The target is a DUF952 domain-containing protein from Pseudomonadota: MSKIVFKIVTVREWSKATIDGVYSGSADDRRDGFIHLSAQHQLPGTLEKHFKDKGDLVLIAFEASTLGPELKWEQSRGGDLFPHLYGNLSVSEAMWQRHLQNDENGIPRIEEEWFVC

The starting binder is a nanobody (VHH): QVQLQESGGGLVQAGGSLRLSCATSTHLSSIFAIAWFRQAPGKEREFVAVLVISDGLTDYANSVKNRFTISRDNAKNTVYLQMNSLKPEDTAVYYCAANLLYTVLKRREEYANWGQGTQVTVSS

Here is the predicted structure of the unmutated complex.
Amino acid sequence: MSKIVFKIVTVREWSKATIDGVYSGSADDRRDGFIHLSAQHQLPGTLEKHFKDKGDLVLIAFEASTLGPELKWEQSRGGDLFPHLYGNLSVSEAMWQRHLQNDENGIPRIEEEWFVC
Amino acid sequence: QVQLQESGGGLVQAGGSLRLSCATSTHLSSIFAIAWFRQAPGKEREFVAVLVISDGLTDYANSVKNRFTISRDNAKNTVYLQMNSLKPEDTAVYYCAANLLYTVLKRREEYANWGQGTQVTVSS
């Protein structure tokens, strides 16, 4: 399983989390009962499918081991295992954050150099 | 690297008002959040108020809610703390601090950029 997992959030959602100290999930996460996370290889598909033409997004990295036993790798449609967190994300445990800029097709771009540390 | 300068402190009677200013050396748009902390003699620096620059979100310590208001003037690169209905227990050195990162905004340990402080004394 991946050592680092990622959350894509709006700037507004993450700003509120920095005040609260915790991020309790998007509306979809709360509806589903867990926070949807991504492994690195899952980010391009997630960004294209769910975040095209969205502005003001931040990519937040978390070390999977700090999230504890509430982090579960569960099968989704298509058979891939996705990291689901049955709990909150602690803001102080975020490894790094990056603002996302859209490419010419409206898809938020990630940079390979973010993932080499 | 961001330099901060507080001003506006002084002596005021209980029930009075003061407005503190925090001037920054850079455009406010390059700062994620500005917060005010205060330190009374013999106490640790405690959170007072925070403003997230990008979206205008604010929060306050319970002890100052509805009496203090944090605001900004982007043209002057300045953040303000309007302090109304002041009490003797508000007496402290007030510090502004800047955070450039998305981190926990109510913890003083998360701030690397601080002003020198301005004294507020509230007499009864």

The site centres on a target helix carrying W14, S15, K16, T18 and I19, with V58, V91, S92 and Q97 nearby. The binder meets the helix through F32 in CDR1 and V52, D55, L57 and D59 in CDR2, while Y102, V104 and L105 in CDR3 span the helix and its neighbours. Numbering is sequential along each chain, rather than by an antibody scheme. All structures and outcomes here are computed, so every statement about binding is a prediction, not a measurement. Each variant is compared with the baseline, the best design so far.

## Variant 1: L57F

Q: What happens when L57F puts an aromatic ring in CDR2?

A: The swap is predicted to destabilize the complex greatly. L57 rests against target S15, K16 and I19, whereas the variant cannot be placed reliably. The rigid ring may fit this helix surface poorly.

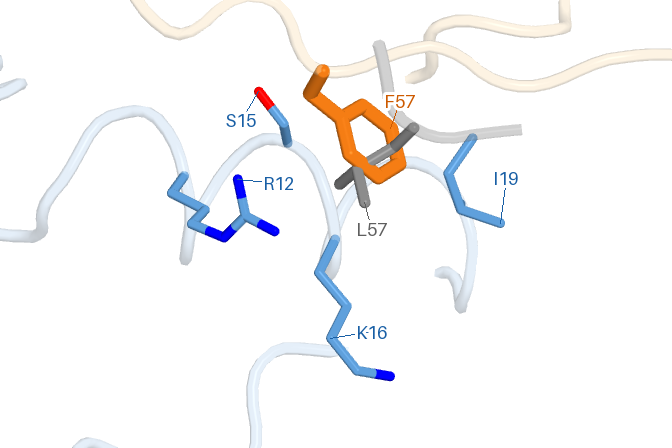
L57F, with the old side chain gray, the new one orange, and target R12, S15, K16 and I19 blue. Here and below, any dashes link polar atoms that lie close in one sampled model; the description keeps to bonds found in a majority of the models.

## Variant 2: L57M

Q: How does a flexible chain, L57M, compare?

A: It scores about level with the baseline, so leucine stays. Methionine keeps leucine's partners and adds target R12. Elsewhere, binder V52 and D55 gain contacts while F32 loses target S15, with no clear net benefit.

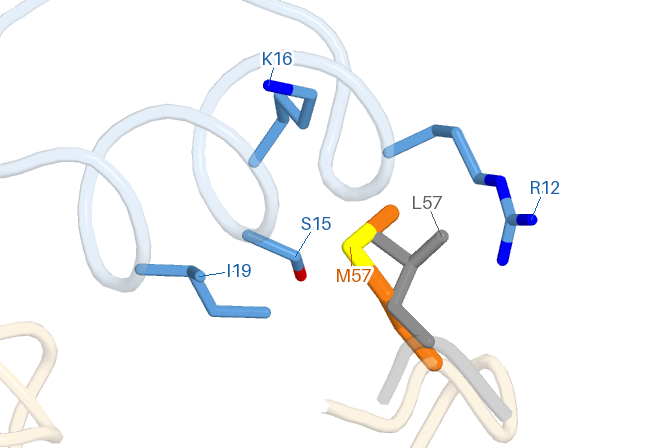
L57M beside target R12, S15, K16 and I19.

## Variant 3: T103D

Q: What does a negative charge in CDR3, T103D, do?

A: The modelled interaction gets weaker. T103 only grazes target T18 and V91, and the variant's placement is uncertain. Those light contacts explain little, though a charge near valine may be costly.

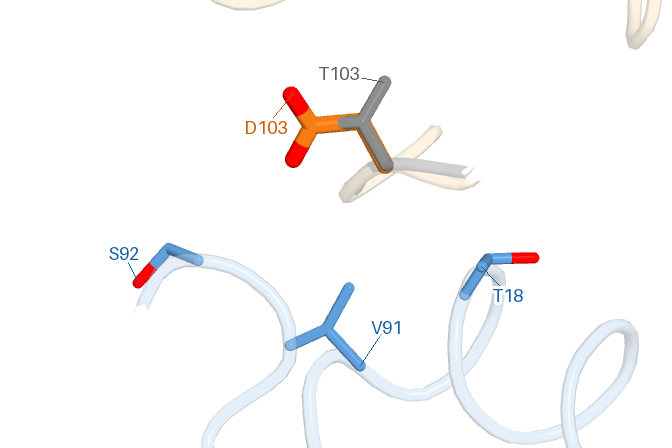
T103D near target T18, V91 and S92.

## Variant 4: L57G

Q: What if L57G removes the side chain altogether?

A: This is expected to be a much weaker binder, and no dependable pose emerges. Glycine cannot cover target S15, K16 and I19 as leucine and methionine do, and it may loosen the loop.

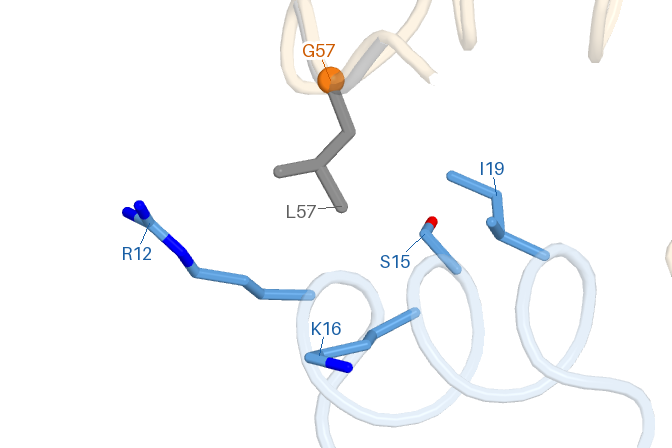
L57G laid onto the baseline pose, with target R12, S15, K16 and I19.

## Variant 5: L105E

Q: How does CDR3 respond to L105E?

A: The variant scores far below the baseline. L105 lies against target T18, and their backbones share a hydrogen bond. With glutamate the binding mode is unresolved, perhaps because its charge resists leaving water.

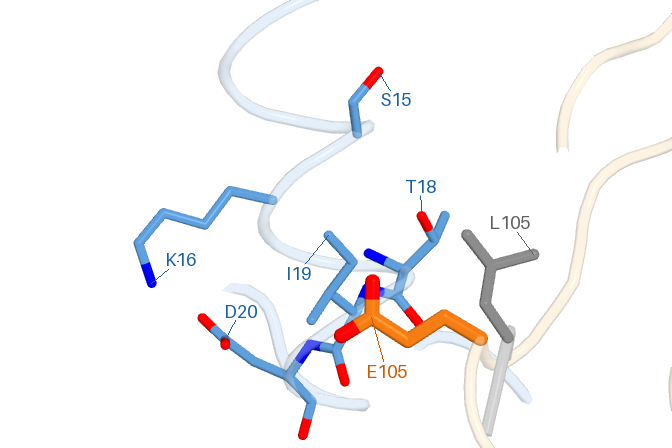
L105E laid onto the baseline pose, near target T18, I19 and D20.

## Variant 6: F32Y

Q: What comes of adding a hydroxyl in CDR1 with F32Y?

A: The swap is predicted to stabilize the complex and joins the baseline. F32 simply touches target S15 and T18, while Y32 hydrogen-bonds to both and still leans on T18. Serine and threonine are natural partners for a hydroxyl, which plausibly explains the gain. Binder D55 and L57 also pick up target R12.

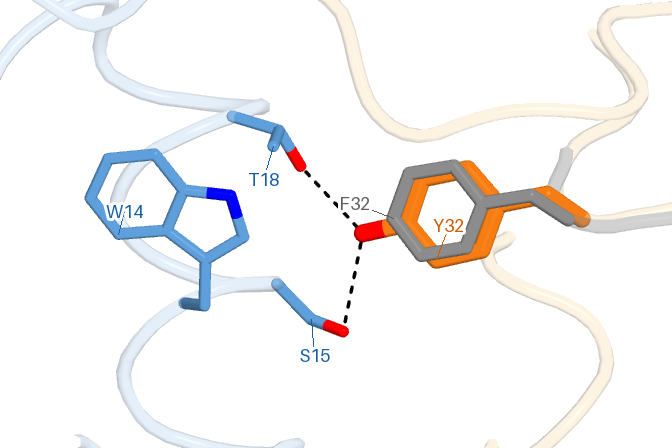
F32Y with target W14, S15 and T18.

## Variant 7: Y102R

Q: What follows when Y102R trades a CDR3 ring for a positive charge?

A: The modelled interaction gets much weaker. In the current baseline, Y102 sits among target W14, T18, V58, Q97 and H99, hydrogen-bonding to H99. The variant finds no convincing pose, suggesting that arginine suits this partly hydrophobic patch poorly.

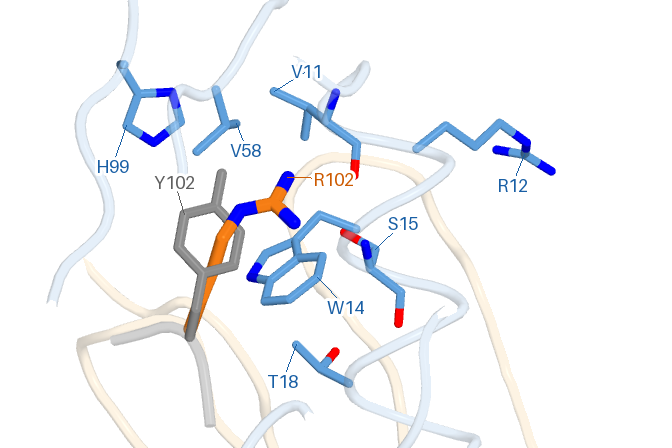
Y102R laid onto the baseline pose, near target W14, T18, V58 and H99.

## Variant 8: V52A

Q: What is the effect of trimming a CDR2 side chain with V52A?

A: A much weaker binder is expected. V52 touches target S15 and I19, and with alanine the docking becomes uncertain. Valine's branches probably supply hydrophobic contact with I19 that a lone methyl cannot.

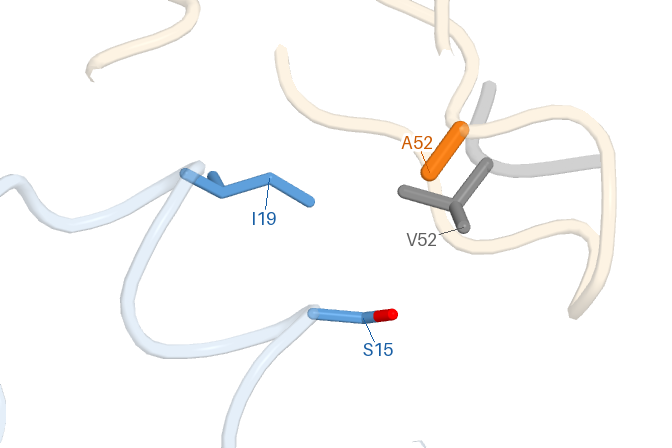
V52A facing target S15 and I19.

## Variant 9: V104G

Q: How does the design fare with V104G in CDR3?

A: It scores far below the baseline. V104 nestles against target V91 and S92, while the variant has no trustworthy placement. Lost packing and a more flexible loop could both contribute.

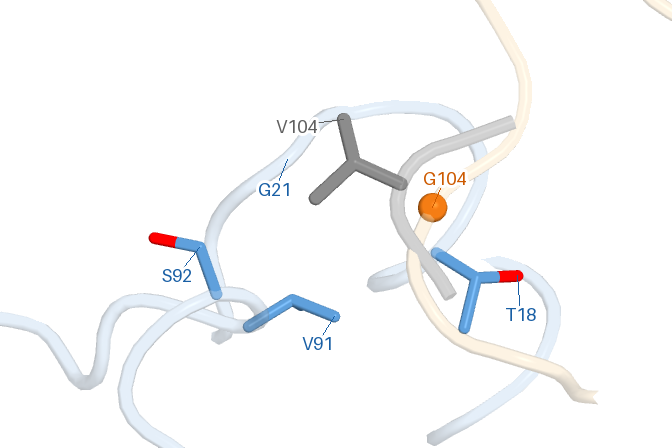
V104G laid onto the baseline pose, with target T18, G21, V91 and S92.

## Variant 10: Y102F

Q: What comes of removing a hydroxyl with Y102F?

A: The modelled interaction gets much stronger, and F102 is carried forward. The hydrogen bond to target H99 goes, and the ring shifts from T18, V58 and H99 toward V91, A94 and W96, keeping W14 and Q97. Binder L57 gains target I19, while Y32 loses its bond to S15. A purely nonpolar ring seems to suit this patch better than tyrosine or arginine.

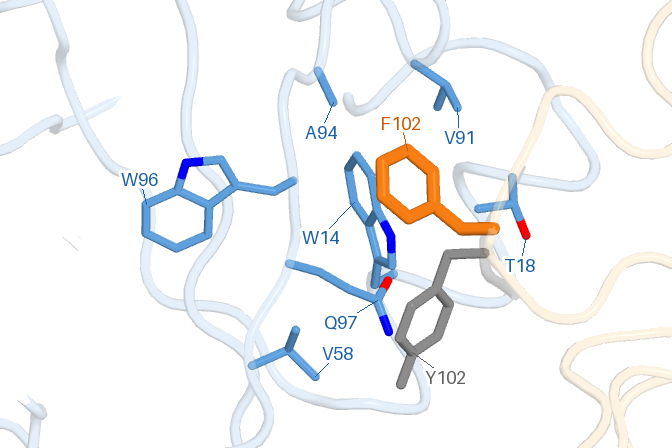
Y102F among target W14, V58, V91, A94, W96 and Q97.

## Variant 11: R107W

Q: What does R107W do at the interface's CDR3 edge?

A: It is predicted to destabilize the complex substantially. R107 just brushes target S92, and tryptophan makes fuller contact with it, so the contacts do not explain the drop.

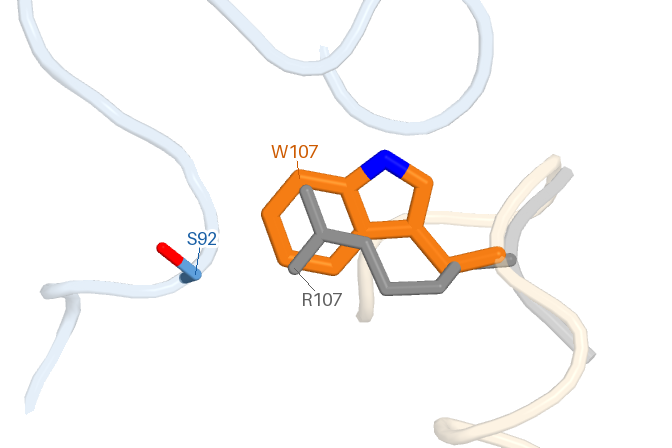
R107W next to target S92.

## Variant 12: D55E

Q: What if D55E lengthens an acidic side chain in CDR2?

A: The variant scores above the baseline and replaces it. Both acids touch target V11 and make a salt bridge and a backbone hydrogen bond with R12. Glutamate gives up a hydrogen bond to target S15 but also lies along R12, so its reach may help.

Elsewhere, binder Y32 regains its bond to target S15, and F102 exchanges target V91 for V11. Binder V52 and L57 lose target S15 and I19 respectively, and D59 approaches the like-charged target D20.

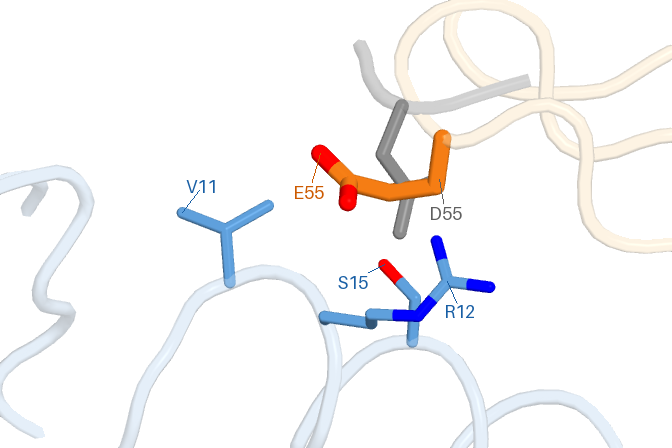
D55E with target V11, R12 and S15.

## Variant 13: L57F

Q: How does L57F behave in this updated baseline?

A: It is again expected to be a much weaker binder. The ring keeps leucine's contacts with target R12, S15 and K16 and adds I19, but binder E55 loses its backbone hydrogen bond to R12. The bulk may disturb CDR2, outweighing any relief as binder D59 moves from target D20.

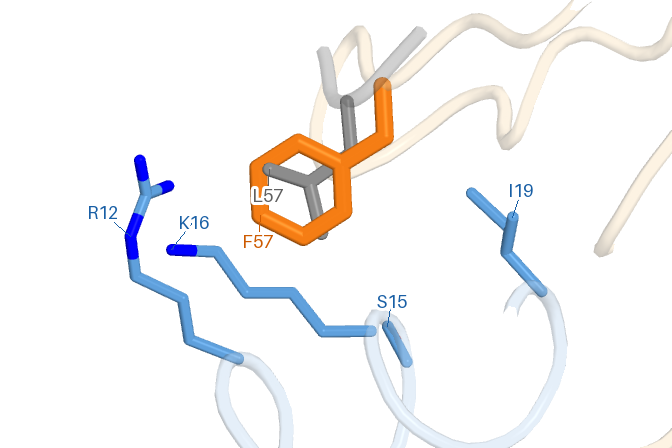
L57F against target R12, S15, K16 and I19.

## Variant 14: L101G

Q: What happens when L101G removes a CDR3 side chain?

A: The modelled interaction gets stronger, and G101 enters the baseline. Neither residue touches the target consistently, so contacts offer no explanation. Glycine might let the loop settle more comfortably.

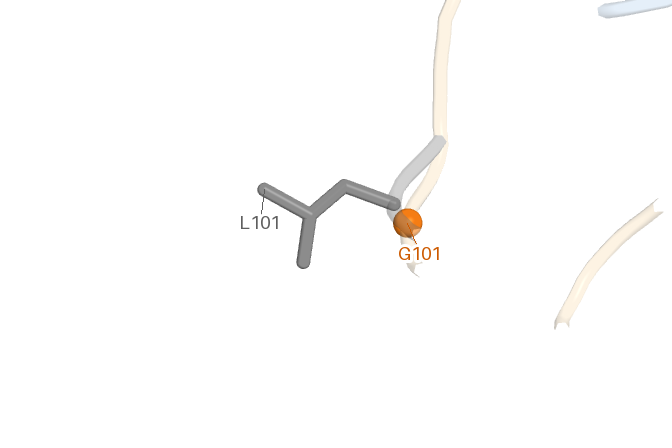
L101G, with no target residue close enough to be drawn.

## Variant 15: E55D

Q: With G101 in place, what does returning to aspartate, E55D, do?

A: The variant scores far below the baseline. Aspartate bonds to target S15 and keeps the backbone hydrogen bond to R12, but loses the salt bridge and the packing against V11 and R12. Binder F102 also loses target V11. This supports the idea that length matters here.

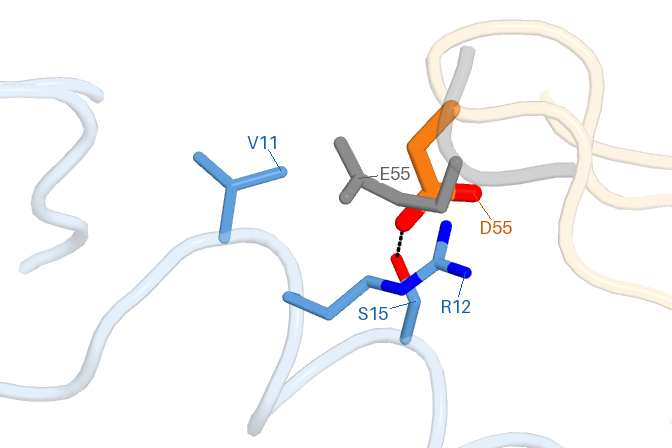
E55D beside target V11, R12 and S15.

## Variant 16: L105D

Q: How does a short acid fare in L105D?

A: It is predicted to destabilize the complex severely. L105 now covers target T18 and I19, while the variant cannot be positioned with confidence. As with glutamate, charge seems a poor substitute for hydrophobic contact.

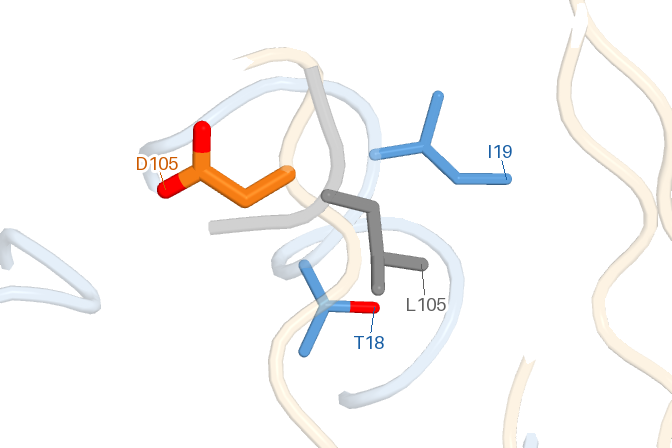
L105D laid onto the baseline pose, with target T18 and I19.

## Variant 17: L105Q

Q: And a neutral amide, L105Q?

A: The modelled interaction gets much weaker. Glutamine retains the backbone bond to target T18 and touches both T18 and I19, so the contacts alone do not explain it. Together with the acids, it suggests that polarity itself is costly here.

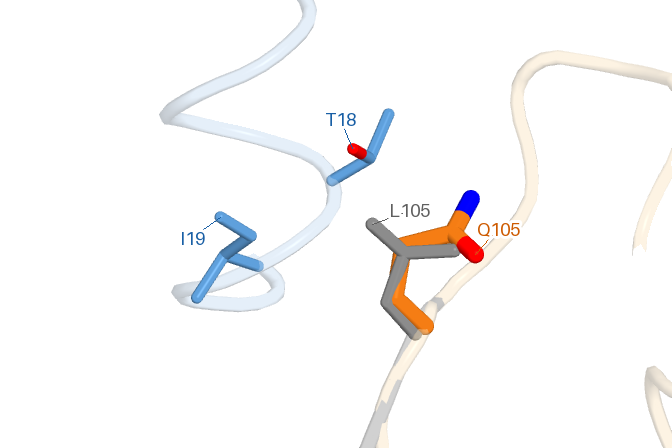
L105Q beside target T18 and I19.

## What the target wants

The best design carries F32Y, D55E, L101G and Y102F, and is expected to be a much stronger binder than the start, with a confidently modelled interface: QVQLQESGGGLVQAGGSLRLSCATSTHLSSIYAIAWFRQAPGKEREFVAVLVISEGLTDYANSVKNRFTISRDNAKNTVYLQMNSLKPEDTAVYYCAANLGFTVLKRREEYANWGQGTQVTVSS

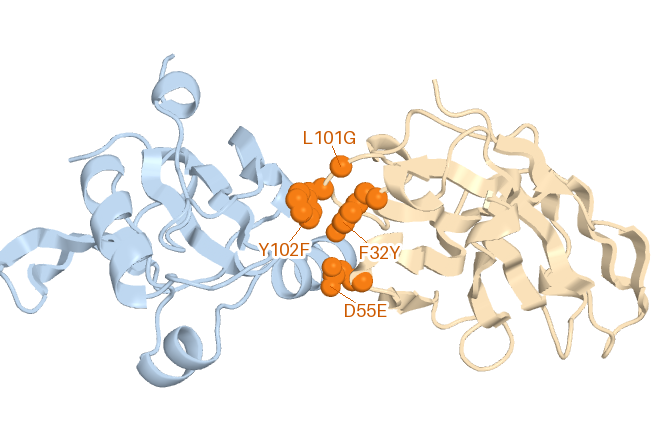
The final complex, with the target pale blue, the binder pale orange and the changed side chains as orange spheres.

The predictions favor nonpolar side chains across much of the interface. Binder F102 lies against target V11, W14, T18, V58, Q97 and H99. Binder V104 covers target V91 and S92, L105 covers T18 and I19, and V52 meets I19. Binder position 57 prefers leucine or methionine along the helix.

Polar groups are favored where they have matching partners: binder Y32 hydrogen-bonds to target S15 and T18, and binder E55 reaches target R12 for a salt bridge. Away from direct contact, glycine is preferred to leucine at binder position 101.

The predictions argue against shrinking binder positions 52, 55, 57 or 104, placing phenylalanine at 57 or tryptophan at 107, and putting aspartate at 103 or polar side chains at 102 or 105.